Replacements in an antibody Fv directed at a Salinicoccus thioesterase

The target is a thioesterase from Salinicoccus, or possibly one domain of it: METIKTENGVVIEYPAGCGNAPRKFFLVEAVAAVLEKDGPFLEGAVTEEAQLPEIPGDIEKITMNSIITHGKDAAMECTLHFQSRASLEAGIFVTFKSAGKNVIRRVNIFRKAAE

The starting Fv, numbered sequentially along its heavy (H:) and light (L:) chains, is: VH: QVQLVQSGAEVKKPGSSVKVSCKASGGDFSKLSIGWVRQAPGQGLEWVGSVRVKYDMANYARKFQGRVTITADKSSNIAYMELTSLRFEDTAVYYCARVEYRRDRDDDSDESLYIDVWGQGTTVTVSS VL: QSALTQPPSASGSPGQSVTISCTGTYNDGEDYDGVSWYQQHAGKVPKLMIFEDSKRPSGVPDRFSGSKSGNTASLTVSGLQAEDEADYYCSSVIDIGYQMVFGGGTKLTVL

The two are predicted to dock like this:
């Protein structure tokens, strides 16, 4: 696992070797941009028709357990770690506008049911 | 205006390592992407890799994977490229560069990656 | 070497127009994205002349123009001047925006 830290203090853990997988590398940057509310990055990286899900403000760490990409599609299995509540496991599905461009057209988040 | 100033020339033996520095000034270093391009004598330009300074996240050209490490130190405004297991064919001028990335979400126009600021170059000579 | 093919040389007389081509084939047969052009005088660092296929940075004369059709990009230098004698490299992005590739370069000679 490799790590980065956003400017607002959120830790992102992600699989080693993403530097060799440009679309996976982009997805790590996009997760960071969403957490930081990086408007300039997101304006160029997400279509107007895409509705980014609301991200809880109390996340302290995201573990991207796996990142899978194929053509226009990507999926990420994530654990969201919160400051004062139980962690949440989520599947994040991304559809890109095209196979050759890093522009996100759709994001769907599926949560694992709470125990 | 961003300016990039590189460390001085290096003479190295085969099998050794070199670490070239690139100091940035005149902008917000943390928002930069620093790329590395080399040029062997009498030859063209060759991409080595880059680092997203904000997160110290690097990517490498396939030819250099396993031998190159590109890093950034935000506290000093310096990016580094380290190349290990040097060979005679690694003799080149190594440039650091500010890399710009552009795309338009509303246009099916191309993504682009281009260099608008170049360092002065660092000559690395590998000889016995 | 490079996936971008340029002619090794080009020439023209002062005042003429010269066009330098840059033709690419990606591994999967996909088209190029976002072509840029660099001028390099002997012993100097490269300088950006064209980005995003056809845009000029501030300070680059409008006699330098870029275009792209299919998998071939072109740099046209009109009103050729002696100081235009240099090596010219095209570049494009590969691996979905994270890797650059350069053409082999074209030596432009002003006769």
């Amino acid at each position: 696992m490799e790590t980065i830290k956003t400017e607002n203090g959120v830790v992102i853990e992600y699989p080693a070797g993403c530097g060799n997988a440009p679309r996976k590398f982009f997805l790590v940057e996009a997760v960071a941009a969403v957490l930081e509310k990086d408007g300039p990055f997101l304006e160029g990286a997400v279509t107007e028709e895409a509705q980014l899900p609301e991200i809880p403000g109390d996340i302290e760490k995201i573990t991207m357990n796996s990142i899978i990409t194929h053509g226009k599609d990507a999926a990420m299995e994530c654990t969201l770690h919160f400051q004062s509540r139980a962690s949440l496991e989520a599947g994040i599905f991304v559809t890109f506008k095209s196979a050759g461009k890093n522009v996100i057209r759709r994001v769907n988040i599926f949560r694992k049911a709470a125990e | 205006q961003v300016q990039l100033v590189q460390s001085g020339a290096e003479v190295k033996k085969p099998g050794s390592s070199v670490k070239v520095s690139c100091k940035a000034s005149g902008g917000d270093f943390s928002k930069l992407s620093i790329g590395w391009v080399r040029q062997a004598p009498g030859q063209g330009l060759e991409w080595v890799g880059s680092v997203r300074v904000k997160y110290d996240m690097a990517n490498y050209a396939r030819k250099f994977q396993g031998r190159v490490t590109i890093t950034a130190d935000k506290s000093s405004n310096i990016a580094y490229m380290e190349l290990t297991s040097l060979r005679f064919e690694d003799t080149a001028v190594y440039y650091c560069a500010r890399v710009e990335y552009r795309r338009d979400r509303d246009d099916d126009s191309d993504e682009s990656l281009y260099i608008d600021v170049w360092g002065q170059g660092t000559t690395v000579t590998v000889s016995s | 070497q490079s996936a971008l093919t340029q002619p090794p040389s080009a020439s023209g007389s002062p005042g003429q127009s010269v066009t330098i081509s840059c033709t690419g084939t990606y591994n999967d047969g996909e088209d190029y994205d976002g072509v840029s052009w660099y001028q390099q005088h002997a012993g100097k660092v490269p300088k950006l002349m064209i980005f995003e296929d056809s845009k000029r940075p501030s300070g680059v004369p409008d006699r330098f123009s870029g275009s792209k059709s299919g998998n071939t990009a072109s740099l046209t230098v009109s009103g050729l001047q002696a100081e235009d004698e240099a090596d010219y490299y095209c570049s494009s992005v590969i691996d979905i925006g994270y890797q650059m590739v350069f053409g082999g370069g074209t030596k432009l000679t002003v006769l």

All structures and binding outcomes described here are computed predictions, not measurements.

Relative to the starting design, the first running best, H:Asn59 to His with H:Tyr101 to Ala makes the predicted interaction weaker. H:Asn59 in CDR-H2 only grazes the target's Gly19 and Phe25, and H:Tyr101 in CDR-H3 only grazes Asn102 (residues without a prefix are always the target's). The mutant cannot be placed reliably on the target, and such marginal contacts do not explain why.

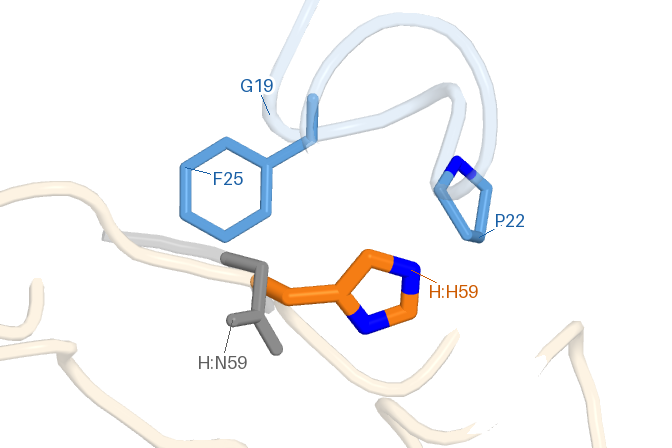
H:Asn59 to His near Gly19, Pro22 and Phe25, with the old side chain gray, the new one orange and target residues blue. Dashes in these pictures mark polar contacts in a single prediction; the discussion ignores those that don't recur across predictions.

The mutant combining H:Ala58 to Leu and H:Arg103 to Trp is predicted to bind less strongly. H:Ala58 lies at the fringe of the site, whereas H:Arg103 rests against Phe26, Gly44 and Ala45 and hydrogen-bonds to the Asn102 backbone. No dependable binding geometry emerges. A rigid indole may be a poor substitute for the flexible arginine, but the two replacements cannot be separated.

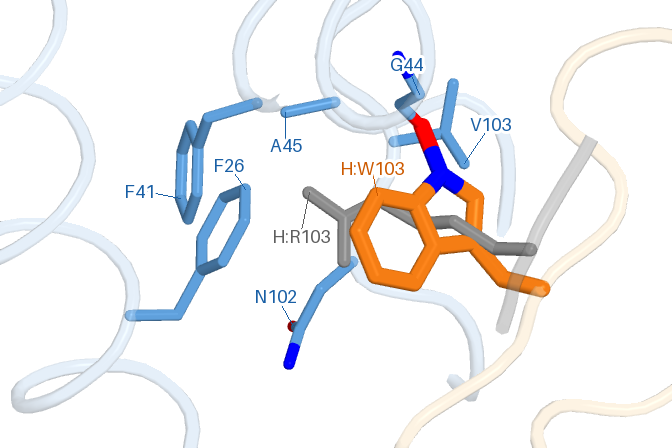
H:Arg103 to Trp beside Phe26, Gly44, Ala45 and Asn102.

The H:Leu32 to Phe change is predicted to help binding. Neither side chain at this CDR-H1 position makes lasting contact with the target. Elsewhere, H:Tyr55 shifts its packing from Lys5 to Glu36, H:Arg105 settles against Glu48, and the H:Asp108 backbone gains a hydrogen bond to Lys101. The effect appears indirect, perhaps through support of neighboring loops. This mutant becomes the running best.

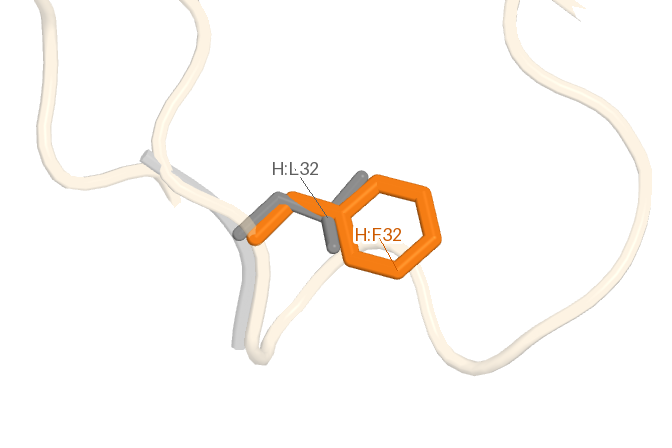
H:Leu32 to Phe, with no target residue near enough to be drawn.

With H:Lys54 to Arg, the mutant is expected to underperform the running best. The CDR-H2 lysine lies against Glu7 and forms salt bridges with Glu36 and Asp38. Arginine keeps these contacts and adds a salt bridge to Glu7, so the contacts do not account for the decline. Lysine is retained.

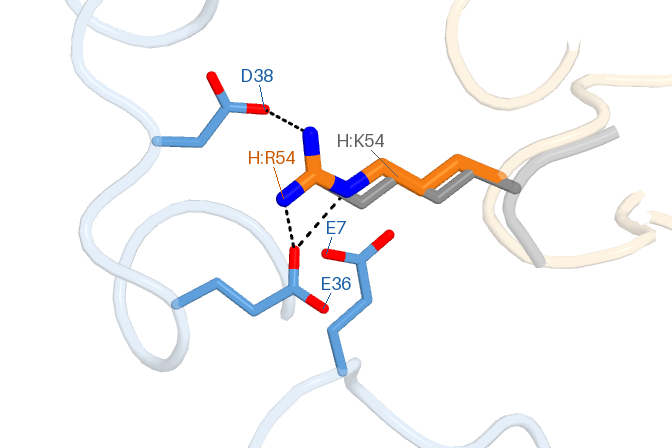
H:Lys54 to Arg among Glu7, Glu36 and Asp38.

If H:Tyr55 to Asn is applied, predicted binding falls sharply. The tyrosine, also in CDR-H2, lays its ring against Ile4, Ala32 and Glu36 and hydrogen-bonds to Glu36. With asparagine, the position of the Fv becomes uncertain. A short amide presumably can neither cover the nonpolar surface nor reach the glutamate.

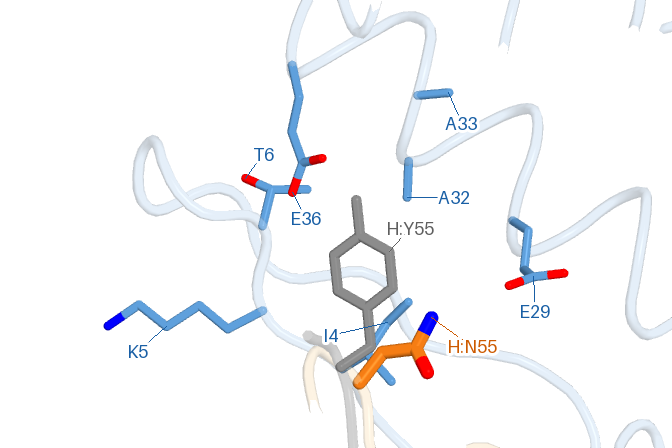
H:Tyr55 to Asn near Ile4, Ala32 and Glu36.

The H:Tyr55 to Glu mutant is computed to bind far less strongly than the running best, and it too lacks a reliable placement. Glutamate gives up the ring and would bring a negative charge close to Glu36. Since neutral asparagine also fares badly, loss of the tyrosine contacts is the likely common cause.

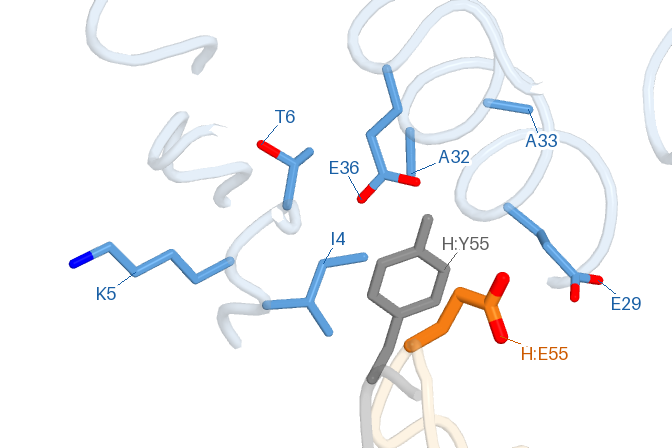
H:Tyr55 to Glu, laid onto the earlier design's pose, near Ile4, Ala32 and Glu36.

Relative to the running best, H:Asn59 to Tyr with L:Asp33 to Tyr makes the modelled interaction stronger. Where asparagine meets only Phe25, H:Tyr59 spreads across Gly19, Asn20, Ala21, Pro22 and Phe25, a surface whose proline and phenylalanine suit an aromatic ring. In CDR-L1, L:Tyr33 trades the Lys101 salt bridge for a hydrogen bond to the Gly100 backbone, which L:Asp31 now also engages. The broader packing is a plausible cause, although neither replacement is tested alone. Both enter the running best.

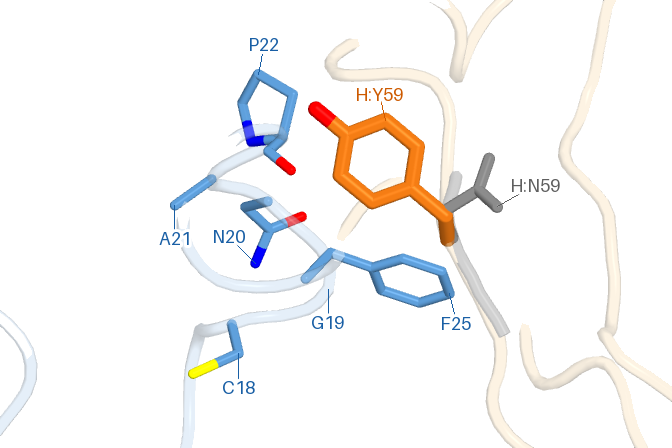
H:Asn59 to Tyr beside Gly19, Asn20, Ala21, Pro22 and Phe25.

The mutant combining H:Tyr55 to Leu and L:Asp95 to Thr is expected to bind much less strongly. Leucine is hydrophobic but lacks the flat ring and the hydroxyl that bonds to Glu36, while L:Asp95 in CDR-L3 normally sits against Pro22. The modelled complex is too uncertain to show new contacts. The result fits a need for tyrosine at H:55, though the threonine may contribute.

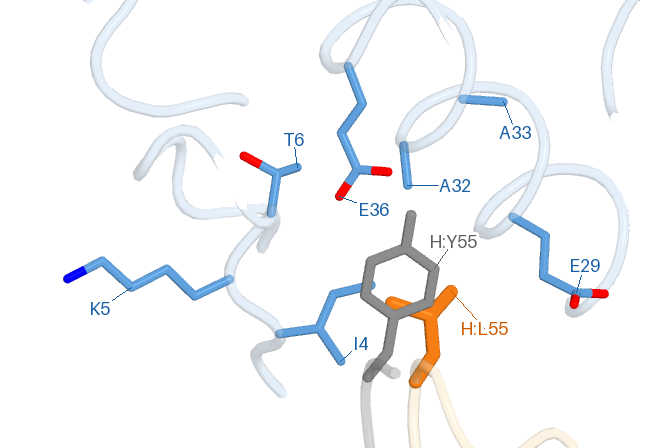
H:Tyr55 to Leu near Ile4, Ala32 and Glu36.

Changing H:Tyr59 to Asn and H:Glu111 to Thr is predicted to hurt binding severely. The restored asparagine only brushes Gly19 and Phe25, and threonine in CDR-H3 nearly loses the glutamate's contact with Lys101. L:Asp95 also slips off Pro22, and L:Tyr98 off Phe26. Shorter side chains appear to loosen the interface in separate places, with the share of each unresolved.

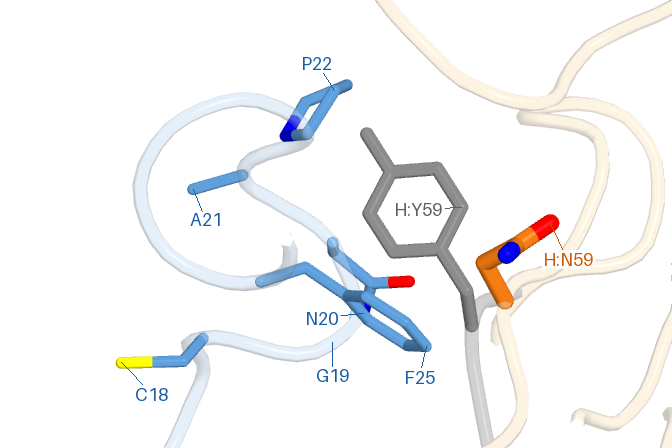
H:Tyr59 to Asn beside Gly19, Pro22 and Phe25.

With H:Tyr59 to Phe and L:Asp95 to His, the mutant is expected to underperform the running best by a wide margin. Phenylalanine keeps Gly19 and Pro22 but loses Asn20, Ala21 and Phe25, and histidine scarcely meets Pro22. L:Asp31 also lets go of Gly100. The tyrosine hydroxyl may help seat the ring, or the bulkier histidine may disturb the shared Pro22 surface.

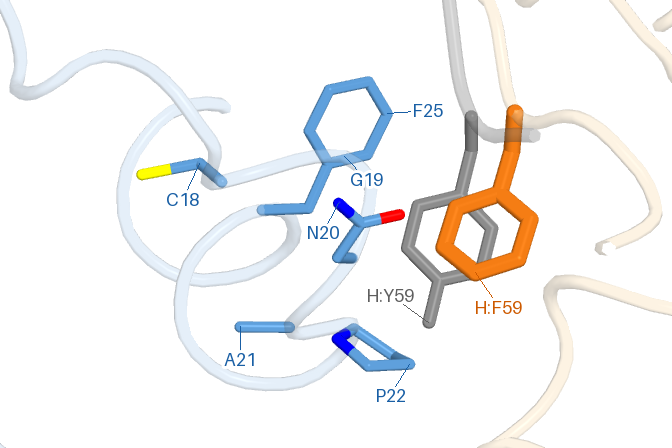
H:Tyr59 to Phe beside Gly19, Asn20, Ala21, Pro22 and Phe25.

If L:Tyr33 to Asp and L:Ile96 to Tyr are applied, predicted binding goes up. The return to aspartate restores the Lys101 salt bridge in place of the Gly100 hydrogen bond. In CDR-L3, L:Tyr96 keeps the isoleucine's contacts with Pro22, Arg23, Gly100, Lys101 and Asn102, and hydrogen-bonds to the Ala99 backbone, whereas the isoleucine's backbone bonded to Asn102. H:Asp108 gains contacts with Ser98 and Lys101, while H:Arg105 loses its Glu48 salt bridge. Together the replacements seem to fit this lysine-bearing loop better, and both enter the running best.

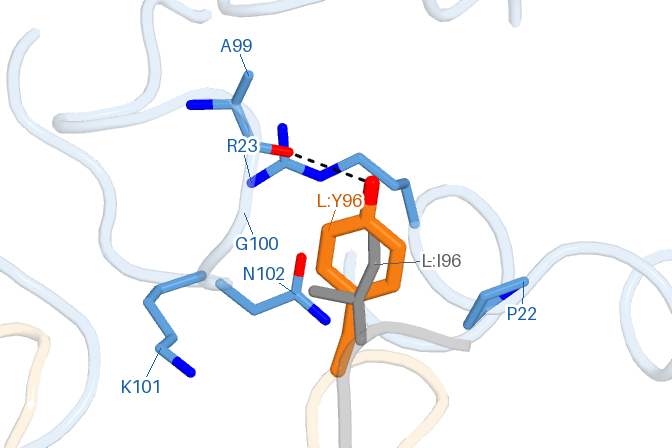
L:Ile96 to Tyr among Pro22, Arg23 and the Ala99 to Asn102 segment.

The H:Lys54 to Asp mutant is computed to bind far less strongly than the running best. The salt bridges to Glu36 and Asp38 vanish, and the new carboxylate sits near Glu7 and Glu36, where repulsion is likely. H:Arg52 picks up a salt bridge with Asp38, evidently without making up the loss. This acidic patch appears to need a positive partner, although the arginine mutant suggests that charge is not the whole requirement.

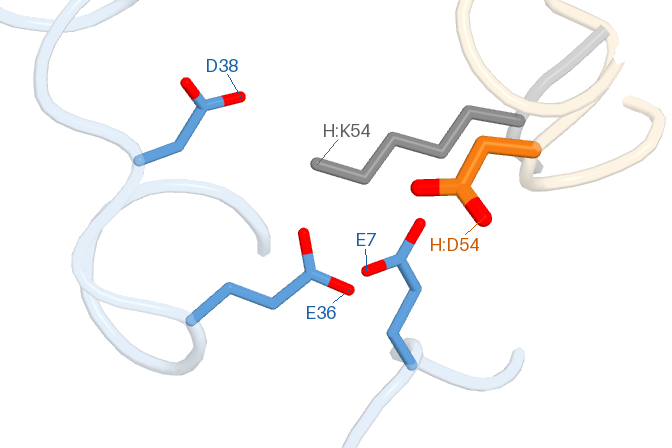
H:Lys54 to Asp among Glu7, Glu36 and Asp38.

Relative to the running best, L:Ile94 to Leu with L:Tyr96 to Asn makes the predicted interaction weaker. Neither residue at L:94 has a persistent target contact. L:Asn96 hydrogen-bonds to the Gly100 backbone and touches Asn102, but no longer reaches Pro22, Arg23 or Lys101. Reduced coverage is the likelier explanation, though an indirect effect of the leucine remains possible.

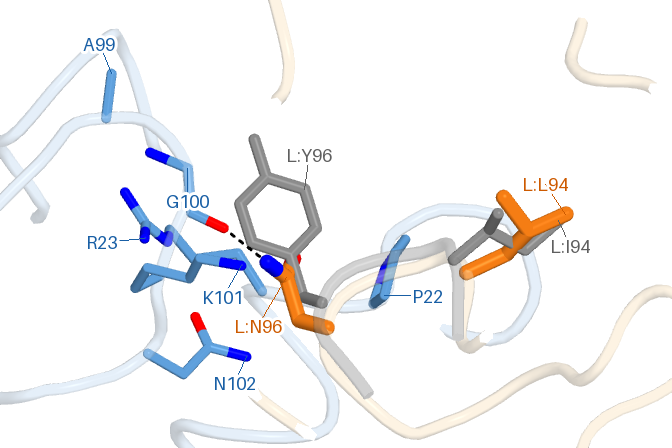
L:Tyr96 to Asn and L:Ile94 to Leu, with Pro22, Arg23 and the Ala99 to Asn102 segment.

The H:Glu111 to Asp mutant is predicted to bind about as strongly as the running best. The shorter side chain no longer lies along Lys101 but keeps the salt bridge that the glutamate makes in this design. Other CDR-H3 contacts are both gained and lost. The charge seems to matter more than the length, and glutamate stays.

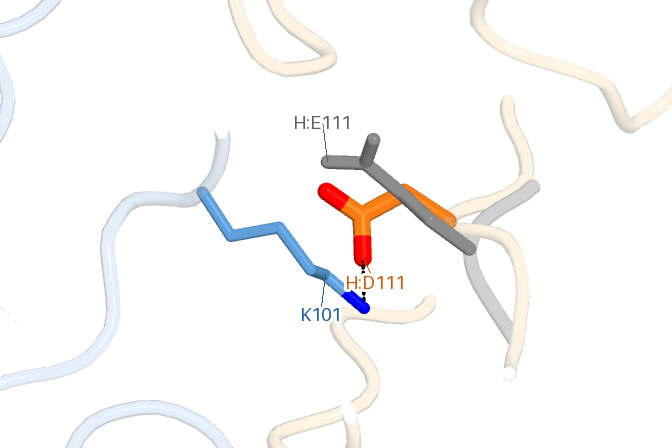
H:Glu111 to Asp beside Lys101.

The L:Tyr98 to Asn change is predicted to hurt binding greatly. This CDR-L3 tyrosine nestles against Pro22, Phe25 and Phe26 and hydrogen-bonds to Glu29 and the Phe26 backbone. Asparagine retains only glancing contact with Pro22 and Phe25. This helical surface apparently calls for a large ring with a polar tip.

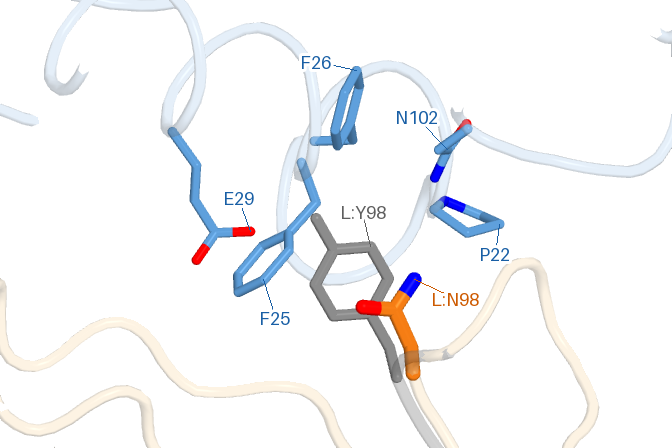
L:Tyr98 to Asn near Pro22, Phe25, Phe26 and Glu29.

With L:Asp95 to Ser, the mutant is expected to underperform the running best. Serine touches Pro22 just as aspartate does, so the local contact offers no explanation. Elsewhere, H:Arg105 gains a hydrogen bond to the Glu43 backbone and H:Glu111 loses its Lys101 salt bridge, which hints at an indirect effect.

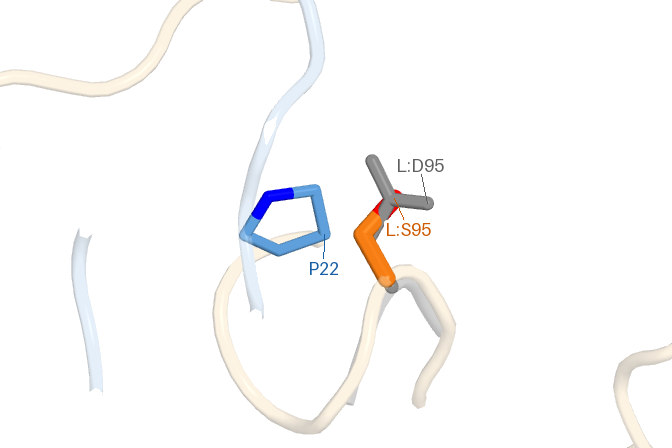
L:Asp95 to Ser beside Pro22.

If H:Tyr55 to Phe and H:Asp108 to Arg are applied, predicted binding goes down. Phenylalanine keeps Ile4 and Ala32 and adds Lys5, but cannot hydrogen-bond to Glu36. In CDR-H3, H:Asp108 forms a salt bridge with Lys97, hydrogen-bonds to Ser98 and touches Lys101. Arginine abandons these for Val46, Thr47, Val103 and the Glu43 backbone, apparently displacing H:Arg105. Either replacement could be responsible. The decline is milder than for the other H:55 mutants, consistent with the ring preserving part of the interaction.

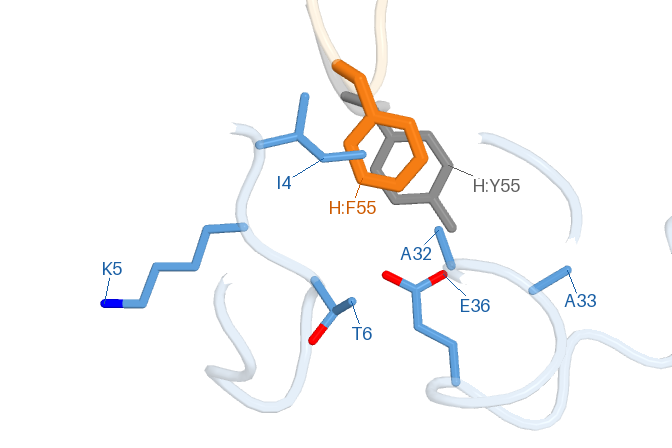
H:Tyr55 to Phe near Ile4, Lys5, Ala32 and Glu36.

The best design overall carries H:Leu32 to Phe, H:Asn59 to Tyr and L:Ile96 to Tyr, with L:33 back at its original aspartate. It is predicted to bind far better than the start, through a confidently modelled interface.

Its sequence is: VH: QVQLVQSGAEVKKPGSSVKVSCKASGGDFSKFSIGWVRQAPGQGLEWVGSVRVKYDMAYYARKFQGRVTITADKSSNIAYMELTSLRFEDTAVYYCARVEYRRDRDDDSDESLYIDVWGQGTTVTVSS VL: QSALTQPPSASGSPGQSVTISCTGTYNDGEDYDGVSWYQQHAGKVPKLMIFEDSKRPSGVPDRFSGSKSGNTASLTVSGLQAEDEADYYCSSVIDYGYQMVFGGGTKLTVL

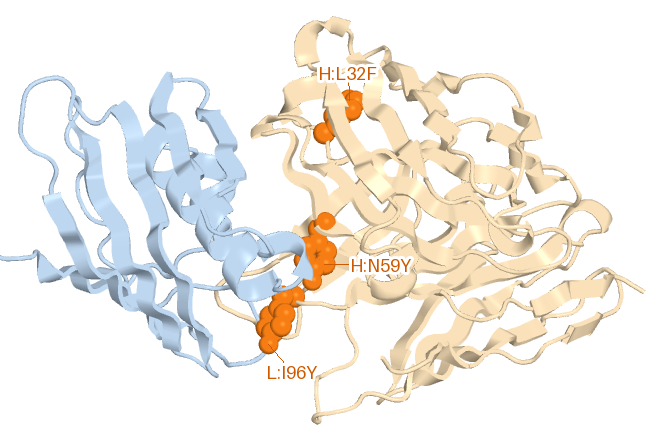
The final complex, with the target pale blue, the binder pale orange and the side chains that differ from the start as orange spheres.

For this target, the predictions favor tyrosines where nonpolar surface adjoins polar groups. H:Tyr55 covers Ile4 and Ala32 while bonding to Glu36, and L:Tyr98 covers Pro22, Phe25 and Phe26 while bonding to Glu29. Single replacements support both positions. H:Tyr59 over Gly19, Pro22 and Phe25, and L:Tyr96 between Pro22 and the Ala99 to Asn102 loop, are supported only by paired replacements. Phenylalanine at H:32 appears to help from outside the interface.

The predictions also favor matched charges: lysine at H:54 for Glu36 and Asp38, and acidic side chains at L:33, H:108 and H:111 for Lys97 and Lys101, with glutamate or aspartate serving at H:111. Aspartate is preferred at L:95. H:Arg52, H:Met57, H:Arg103 and H:Arg105 contribute modelled contacts but are never varied alone. The changes to avoid are small polar residues in place of the interface tyrosines, negative charge near Glu36, and even the conservative arginine at H:54, where an added salt bridge accompanies weaker predicted binding.